User: Here are the two sequences.
Target, a tetratricopeptide repeat protein from Synechococcales: MSRDDCLREVTLDRLEEQIAVCDKVVAAYPDDPGPRNERYLLHSLAGNDEQACEDLREALRLAERLPEDELDAQLRSDLEVRRELCAEGPLTSPPTPPAPSP
Starting binder, a nanobody: QVQLQESGGGLVQAGSSLRLACAATGSTSRINSTGWYRQAPGKQRGMVAIILIDGRTAYADSVKGRFTISRDNAKNTVYLQMNSLKPEDTATYYCHANTGRTAFSRDEKYNYWGQGTQVTVSS

Modelled complex:
């Protein structure tokens, strides 16, 4: 399974087939944030909001563990654009503001 | 919040080209994706093409290789270039935009639709 197979043939008619391909890629490269960032895209197009945001959060977590010079430039750009998209709604609550200091 | 206005539809012969435009106004900085859907009489509305905030695109099988979606950020306008038109492409074409956290959030408050523009392709 090639690392690039997640988005090789994406059509709107067969998103579930391509998600199944990308499931195998993610399983083959579990420490690579790239496939998870790409599966976010597939789930997003399919309307699978929760699965998309689970993948994005994991991609962000994995990327934090890599040196910046090992992250692909496109992946860094994708994650920066997407970072706040999944921070709202039922996945997180706004943090309570800290009490003011005297 | 977001208003979408389609233009560019018409009646053409098979083999011709058309370019549809979807102009967005309002809170356009929140748009995560813009796309085109179509509905022929007696059929369900189907996805044709979509362009995401990151510039990536996807197409339905029936139009891949013939249709191209593109975006002009300065004009807040998304285009659908339709080449090699077939009678089967006859439909009302709707612009769609999503402002949710994904390209197509199921929460309807994030989904915006244009009025539609008719494309008719005669043999």
Where does the binder sit?

Expert: Binder numbers run sequentially along the chain shown, not in an antibody scheme. Everything here is computed, not measured: each change in binding reflects how a structure prediction model judges that variant's interface. In the starting model, the binder's CDR2 lies against target residues Leu41, Leu45 and Val81, with binder Asp54 and Arg56 forming salt bridges to target Arg82 and Asp78. Its CDR3 covers target Tyr40, Ser44, Asp49, Cys53, Leu85 and Glu88. Framework residue Asp61 meets target Thr11 and Arg14.

User: Start with CDR3. True or false: Arg101Glu makes the nanobody a weaker binder of the target.

Expert: True, it is predicted to become much weaker. In the baseline, the backbone of Arg101 hydrogen-bonds to target Tyr40, while its side chain bonds to the backbone of Glu88 and lies against Cys53, Leu85 and Leu91. With glutamate, the model settles on no reliable pose. A likely reason is charge: glutamate brings a negative group close to the target's own Glu88. The baseline stays as it is.

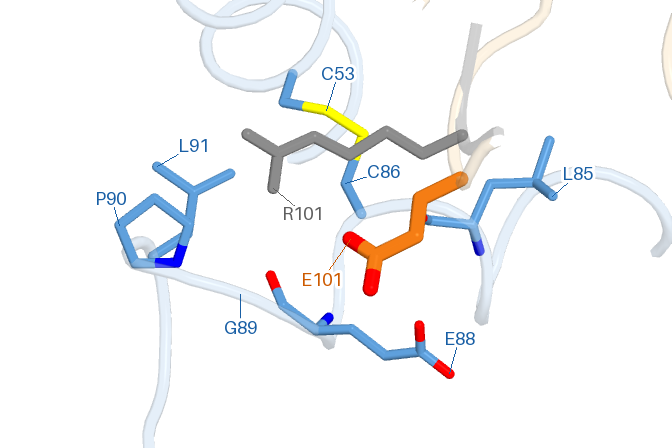
Arg101Glu, with the old side chain in gray, the new one in orange and target residues including Cys53, Leu85 and Glu88 in blue, laid onto the earlier pose. Only one of the repeated predictions is pictured each time, with dashes for its possible hydrogen bonds; only those that persist from model to model count as bonds in the text.

User: Now CDR2. Rate Asp54Phe: helps, hurts, or neutral?

Expert: Hurts, and badly, by the model's prediction. Asp54 forms a salt bridge with target Arg82, though it also sits near the like-charged Asp78. The phenylalanine variant has no dependable pose. Phenylalanine carries no charge, so it cannot replace the salt bridge, which probably contributes to the loss. The mutation is dropped.

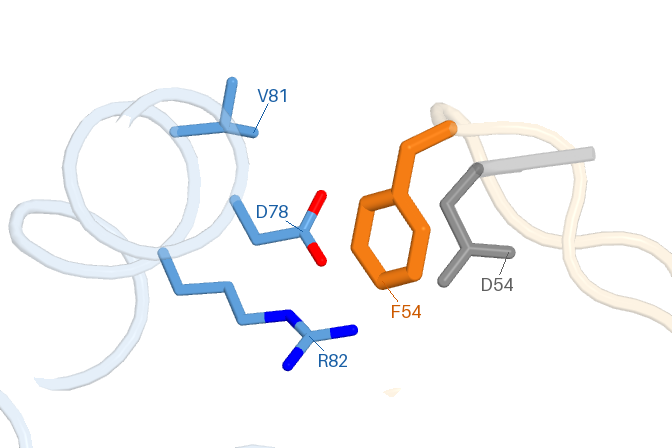
Asp54Phe beside target residues Asp78, Val81 and Arg82.

User: Hypothetically, would Asn32Ile/Thr102Leu, one mutation in CDR1 and one in CDR3, make this binder worse at binding the target or better?

Expert: Worse, by a large predicted margin. Asn32 only grazes target Tyr40 and Leu85, whereas Thr102 sits against Ser44 and Asp49 and hydrogen-bonds to Asp49. The double variant yields no trustworthy pose. Leucine cannot make that hydrogen bond, which may matter, but this round cannot divide the blame between the two mutations. The baseline is unchanged.

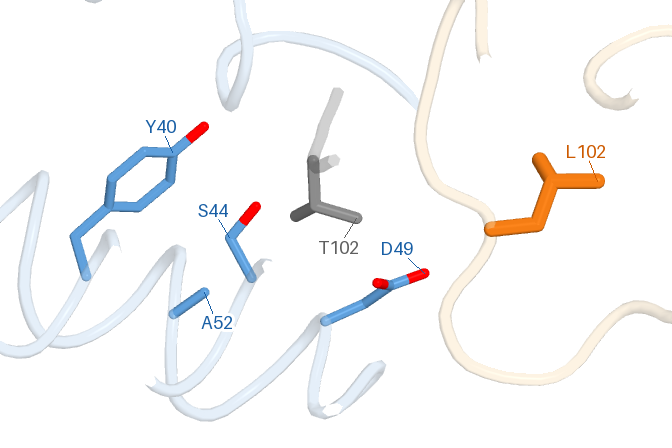
The Thr102Leu part of Asn32Ile/Thr102Leu, laid onto the earlier pose, with target residues Tyr40, Ser44, Asp49 and Ala52.

User: Is the Thr102Asn variant worse at binding the target than the baseline?

Expert: Yes, it is predicted to be much worse. Thr102 has the same contacts with target Ser44 and Asp49 as before, and with asparagine the model again finds no pose it can trust. Asparagine is polar and could in principle still hydrogen-bond to Asp49, so the contacts do not explain this result. Threonine stays.

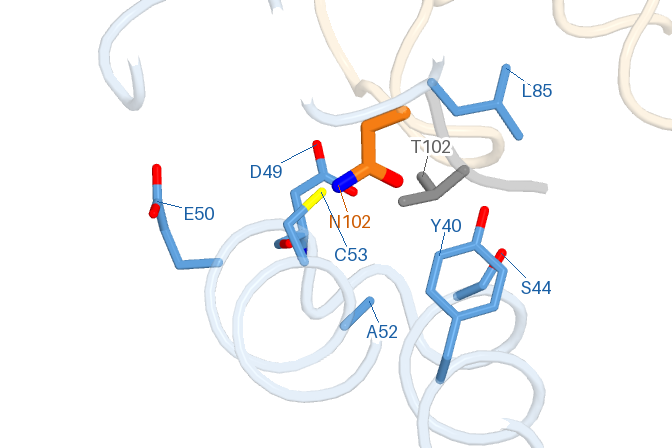
Thr102Asn, laid onto the earlier pose, near target residues Ser44, Asp49 and Ala52.

User: I'm curious whether Ile50Val, in CDR2, leaves the target bound more firmly than the baseline does.

Expert: Yes, more firmly, according to the prediction. Ile50 packs against target Leu45. Valine touches Leu45 and Leu12 only lightly, but binder Phe104 now packs on Leu45. Perhaps the smaller valine leaves room for that. Ile50Val is carried forward into a new baseline.

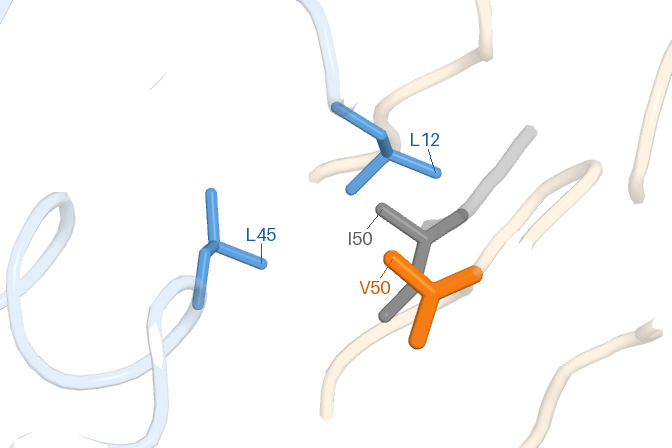
Ile50Val with target residues Leu12 and Leu45.

User: On that new baseline, true or false: Thr102Leu alone makes the nanobody a weaker binder.

Expert: True, it is expected to be much weaker. Leucine still lies against target Ser44 and Asp49 and adds Ala52, but the hydrogen bond to Asp49 is gone, and binder Arg101 loses its packing on Cys53. Leucine's inability to hydrogen-bond is a plausible cause, though asparagine's poor result suggests that it isn't the whole story at this position. The baseline keeps Thr102.

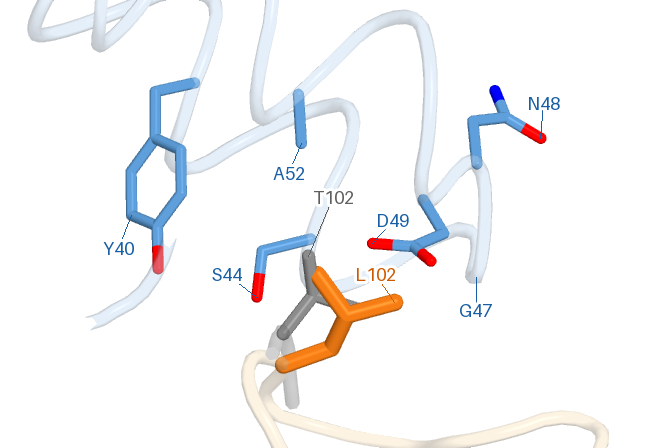
Thr102Leu with target residues Ser44, Asp49 and Ala52.

User: Rate Phe104Met, also in CDR3: helps, hurts, or neutral?

Expert: Helps, the model predicts. Phe104 pairs backbone to backbone with target Ser44 and packs on Leu45, and methionine does both as well. Both side chains are hydrophobic, which fits the preserved packing, but the contacts do not show where the gain comes from. Phe104Met joins Ile50Val in the baseline.

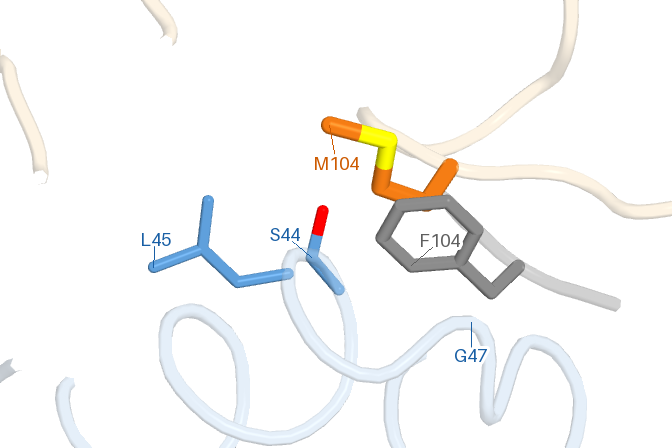
Phe104Met with target residues Ser44, Leu45 and Gly47.

User: Hypothetically, would Leu52Phe, in CDR2, make this binder worse at binding the target or better?

Expert: Worse, and the predicted drop is large. Leu52 packs on target Leu45. Phenylalanine reaches both Leu41 and Leu45, yet CDR3 loses two hydrogen bonds: Ser105 to Asp49, and Arg106 to the backbone of Ala46. The bulkier ring may be disturbing its surroundings. Leu52 stays in the baseline.

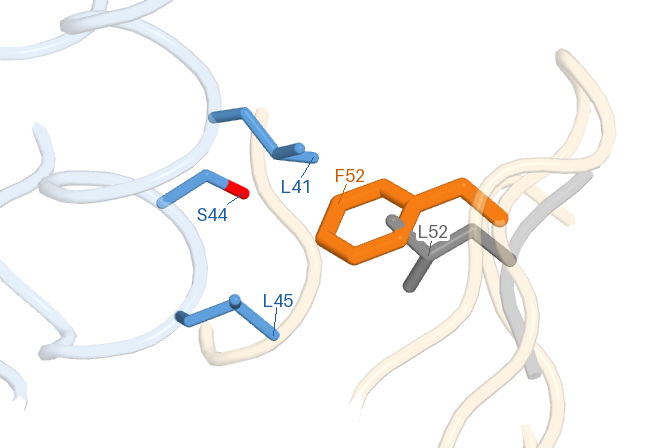
Leu52Phe with target residues Leu41, Ser44 and Leu45.

User: Is the Leu52Phe/Tyr59Val variant worse at binding the target than the baseline?

Expert: Yes, much worse in the prediction. Phe52 again packs on target Leu41 and Leu45, and Val59 keeps the backbone-to-backbone hydrogen bond that Tyr59 makes with Leu12. Binder Arg106, however, loses its bonds to the backbones of Ala46 and Gly47. Since Leu52Phe alone is already costly, its size may again be the problem; what Tyr59Val adds cannot be told. Neither mutation is kept.

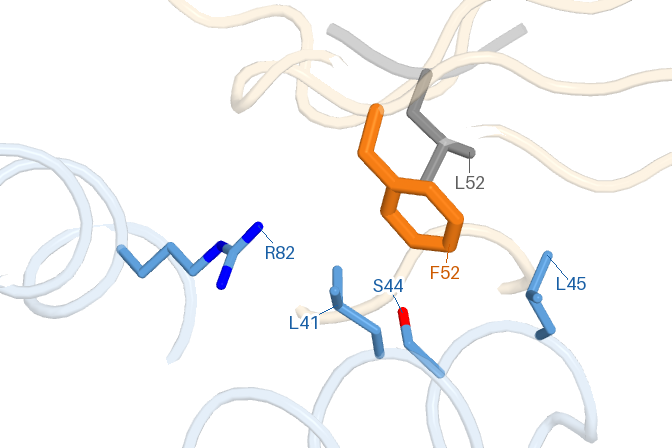
The Leu52Phe part of Leu52Phe/Tyr59Val, with target residues Leu41, Leu45 and Arg82.

User: I'd like your insight on whether Ala103Ser, in CDR3, leaves the target bound more firmly than the baseline does.

Expert: No, far less firmly, by prediction. Ala103 packs on target Ser44 and hydrogen-bonds to it through its backbone. Serine keeps that bond and gains another to Ser44, but the whole pose shifts. Serine is slightly larger and more polar, which may suit this spot poorly despite the extra bond. Ala103 remains.

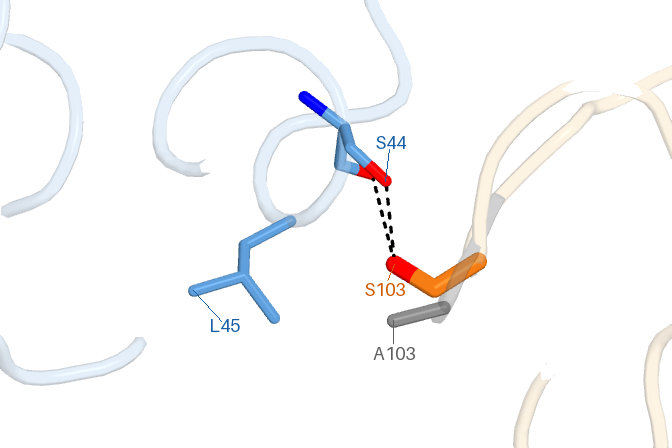
Ala103Ser with target residues Ser44 and Leu45.

User: True or false: Ser105Asn, two positions along, makes the nanobody a weaker binder.

Expert: False; its predicted binding barely shifts. Serine and asparagine both hydrogen-bond to target Asp49, so their shared polarity probably accounts for the similar result. Binder Arg106 does lose a hydrogen bond to Asn48. With no clear gain, the baseline keeps Ser105.

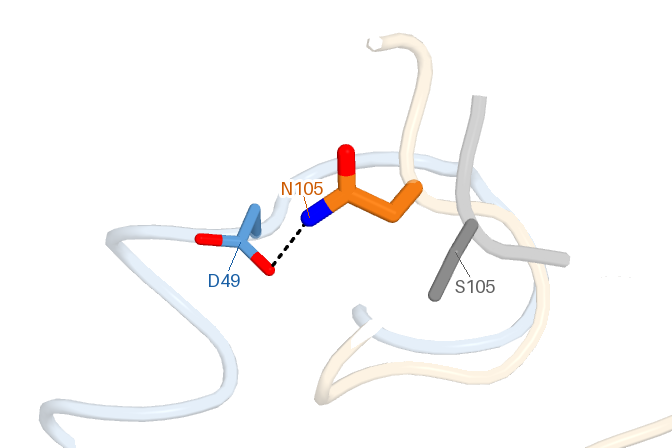
Ser105Asn with target residue Asp49.

User: Rate Asp54Glu/Arg101Pro, which pairs a CDR2 mutation with a CDR3 one: helps, hurts, or neutral?

Expert: Helps, in the model's estimate. Glu54 keeps Asp54's salt bridge with target Arg82 and adds packing on Val81. In this baseline Arg101 sits near the target's like-charged Arg57; Pro101 removes that charge, and its backbone hydrogen-bonds to Tyr40. Relief from repulsion is one possible reason, but the two mutations arrive together, so neither can claim the gain. Both enter the baseline.

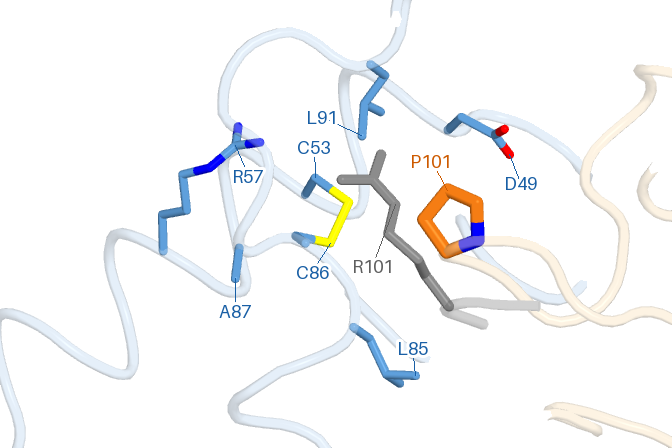
The Arg101Pro part of Asp54Glu/Arg101Pro, with target residues Arg57, Leu85 and Cys86.

User: Hypothetically, would Pro101Val/Tyr110Asp, both in CDR3, make this binder worse at binding the target or better?

Expert: Worse, the prediction says. Val101 keeps the backbone hydrogen bond to target Tyr40 and even adds packing on Asp49 and Cys53. Position 110 has no steady target contact before or after. Elsewhere, binder Ala58 loses its packing on Leu45. These contacts do not explain the drop, nor can it be assigned to one mutation. The baseline stands.

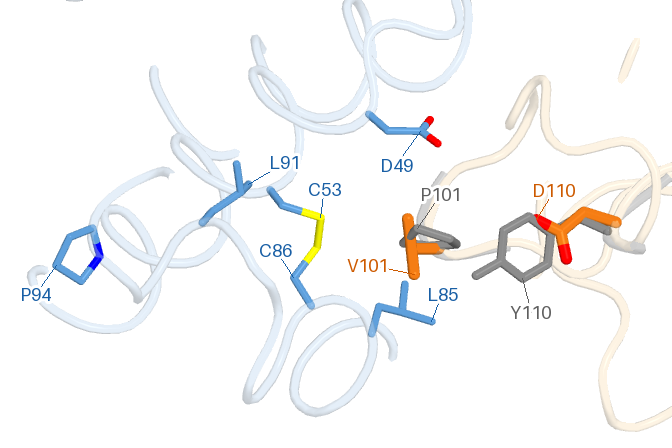
Pro101Val/Tyr110Asp near target residues Asp49, Cys53 and Leu85.

User: Is the Pro101Ala variant worse at binding the target than the baseline?

Expert: Yes, it is predicted to be worse. Alanine keeps the backbone hydrogen bond to target Tyr40 and packs on Cys86, but binder Ala58 loses its packing on Leu45 and Ser105 its hydrogen bond to Asp49. Why a change at 101 has those effects is not clear from the contacts. Pro101 stays.

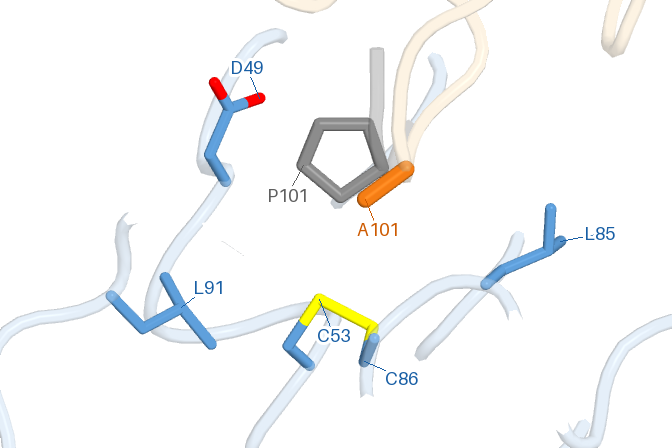
Pro101Ala with target residues Cys53, Leu85 and Cys86.

User: I'm curious whether Glu54Leu/Pro101Ile leaves the target bound more firmly than the baseline does.

Expert: No, far less firmly, as modelled. Glu54 holds a salt bridge with target Arg82 and Pro101 a backbone hydrogen bond to Tyr40; the double variant gives no pose worth trusting. Uncharged leucine cannot form the salt bridge, a probable factor, but the share due to Pro101Ile is unknown. Both mutations are discarded.

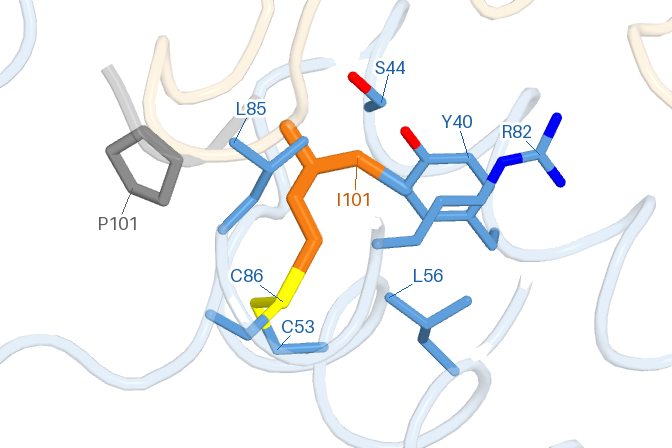
The Pro101Ile part of Glu54Leu/Pro101Ile, with target residues Tyr40, Cys53 and Leu85.

User: True or false: Pro101Glu makes the nanobody a weaker binder.

Expert: True, much weaker by prediction. Pro101's backbone bond to target Tyr40 disappears, and Glu101 has only slight contact with Tyr40, Cys53, Leu85 and Cys86. Packing by binder Arg56 on Leu41 and Ala58 on Leu45 also goes. A charged side chain probably fits poorly beside these mostly nonpolar residues. The baseline does not change.

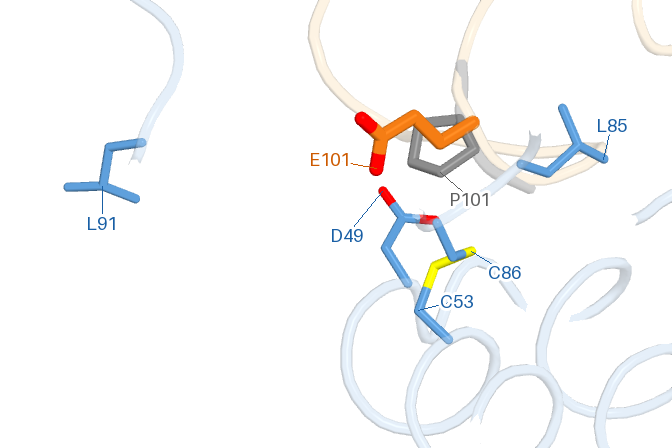
Pro101Glu with target residues Cys53, Leu85 and Cys86.

User: Back to CDR2. Rate Ile53Phe/Arg56Tyr: helps, hurts, or neutral?

Expert: Helps, the model predicts. Ile53 packs only on target Val81; Phe53 covers Val81, Leu91, Pro94 and Pro95. Arg56 gives up a salt bridge with Asp78, along with an uncomfortable closeness to Arg82, while Tyr56 keeps the packing on Leu41. The pose shifts, and binder Arg30 now bonds to the backbone of Leu85 and packs on Glu88 and Leu91. The larger aromatic ring at 53 may suit this hydrophobic patch, but the two mutations are not separated. Both are carried forward.

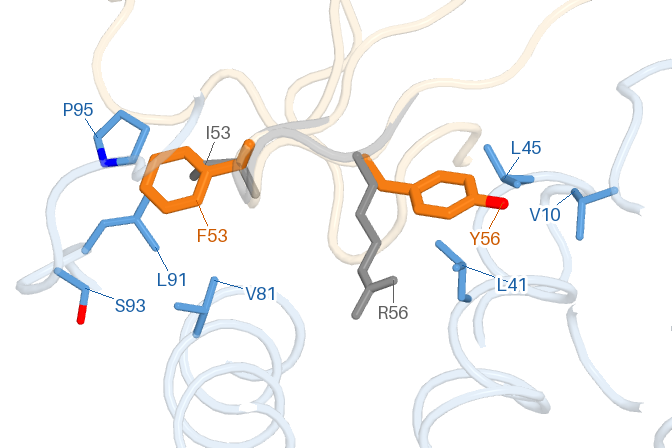
Ile53Phe/Arg56Tyr, with the old binder laid onto the new pose and target residues including Leu41, Val81, Leu91 and Pro95.

User: Hypothetically, would Val50Ile/Pro101Glu make this binder worse at binding the target or better?

Expert: Worse, with a large predicted loss. Val50 packs on target Leu12, while Ile50 moves to Leu45. Pro101 packs on Cys86 and Glu88; Glu101 keeps only Cys86. The pose shifts, and Arg30 loses its contacts with Leu85, Glu88 and Leu91. Negative charge near Glu88 is again a likely contributor, though Val50Ile's part is not isolated. The baseline holds.

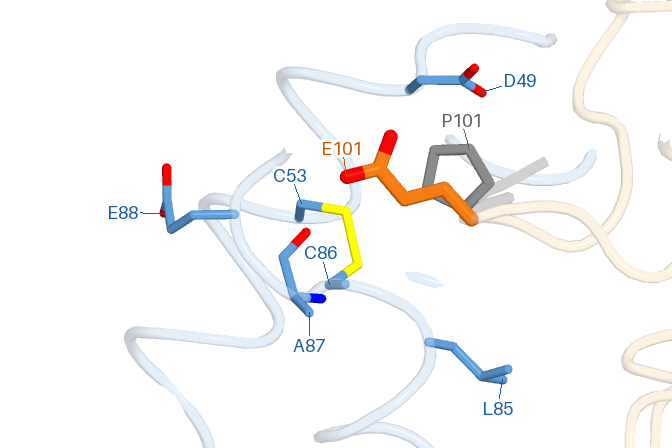
The Pro101Glu part of Val50Ile/Pro101Glu, with target residues Cys53, Cys86 and Glu88.

User: So which design finishes best, and what does it carry?

Expert: The last baseline, with Ile50Val, Ile53Phe, Asp54Glu, Arg56Tyr, Arg101Pro and Phe104Met. It is predicted to bind far better than the starting design, with a confidently modelled interface; whether it really binds is unknown.
Final binder: QVQLQESGGGLVQAGSSLRLACAATGSTSRINSTGWYRQAPGKQRGMVAVILFEGYTAYADSVKGRFTISRDNAKNTVYLQMNSLKPEDTATYYCHANTGPTAMSRDEKYNYWGQGTQVTVSS

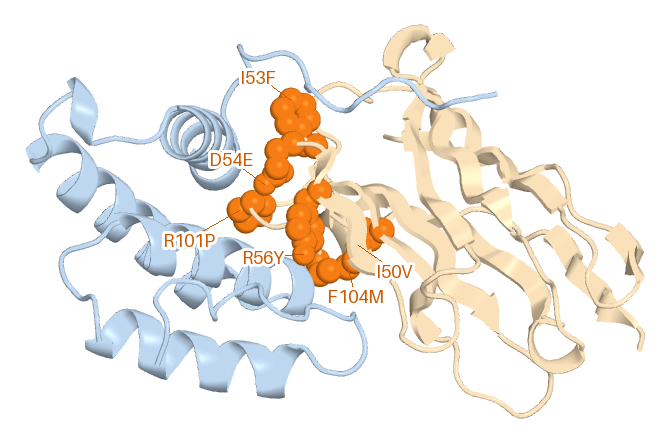
The whole final complex, with the target in pale blue, the binder in pale orange and the side chains that differ from the start as orange spheres.

User: What does this target want from a binder?

Expert: The predictions favor a hydrophobic CDR2 with one acidic residue. Valine does better than isoleucine at 50, and leucine at 52 should not become phenylalanine. At 53 and 56, phenylalanine and tyrosine look good against Val81, Leu91, the prolines and Leu41, but they were only tried together. Position 54 seems to need an acid for Arg82: phenylalanine fares badly, and so does leucine, though the latter came with a second mutation.

In CDR3, proline is the best choice tried at 101. Alanine is worse, valine and isoleucine do poorly in combinations, and glutamate is the one to avoid. Keep threonine at 102, where both leucine and asparagine fail in the model, and small, nonpolar alanine at 103. Methionine is favored over phenylalanine at 104, packing on Leu45. Position 105 wants a polar side chain for Asp49, with serine and asparagine about equal.

Some contacts are promising but untested: Arg30 with Leu85 and Glu88, Asp61 with Thr11 and Arg14, and Arg106 with Asn48 and the backbones of Ala46 and Gly47. Keeping them is the cautious choice. The broader lesson is that adding a contact does not guarantee a better prediction: Leu52Phe, Ala103Ser and Thr102Leu each gain one and still fall well behind.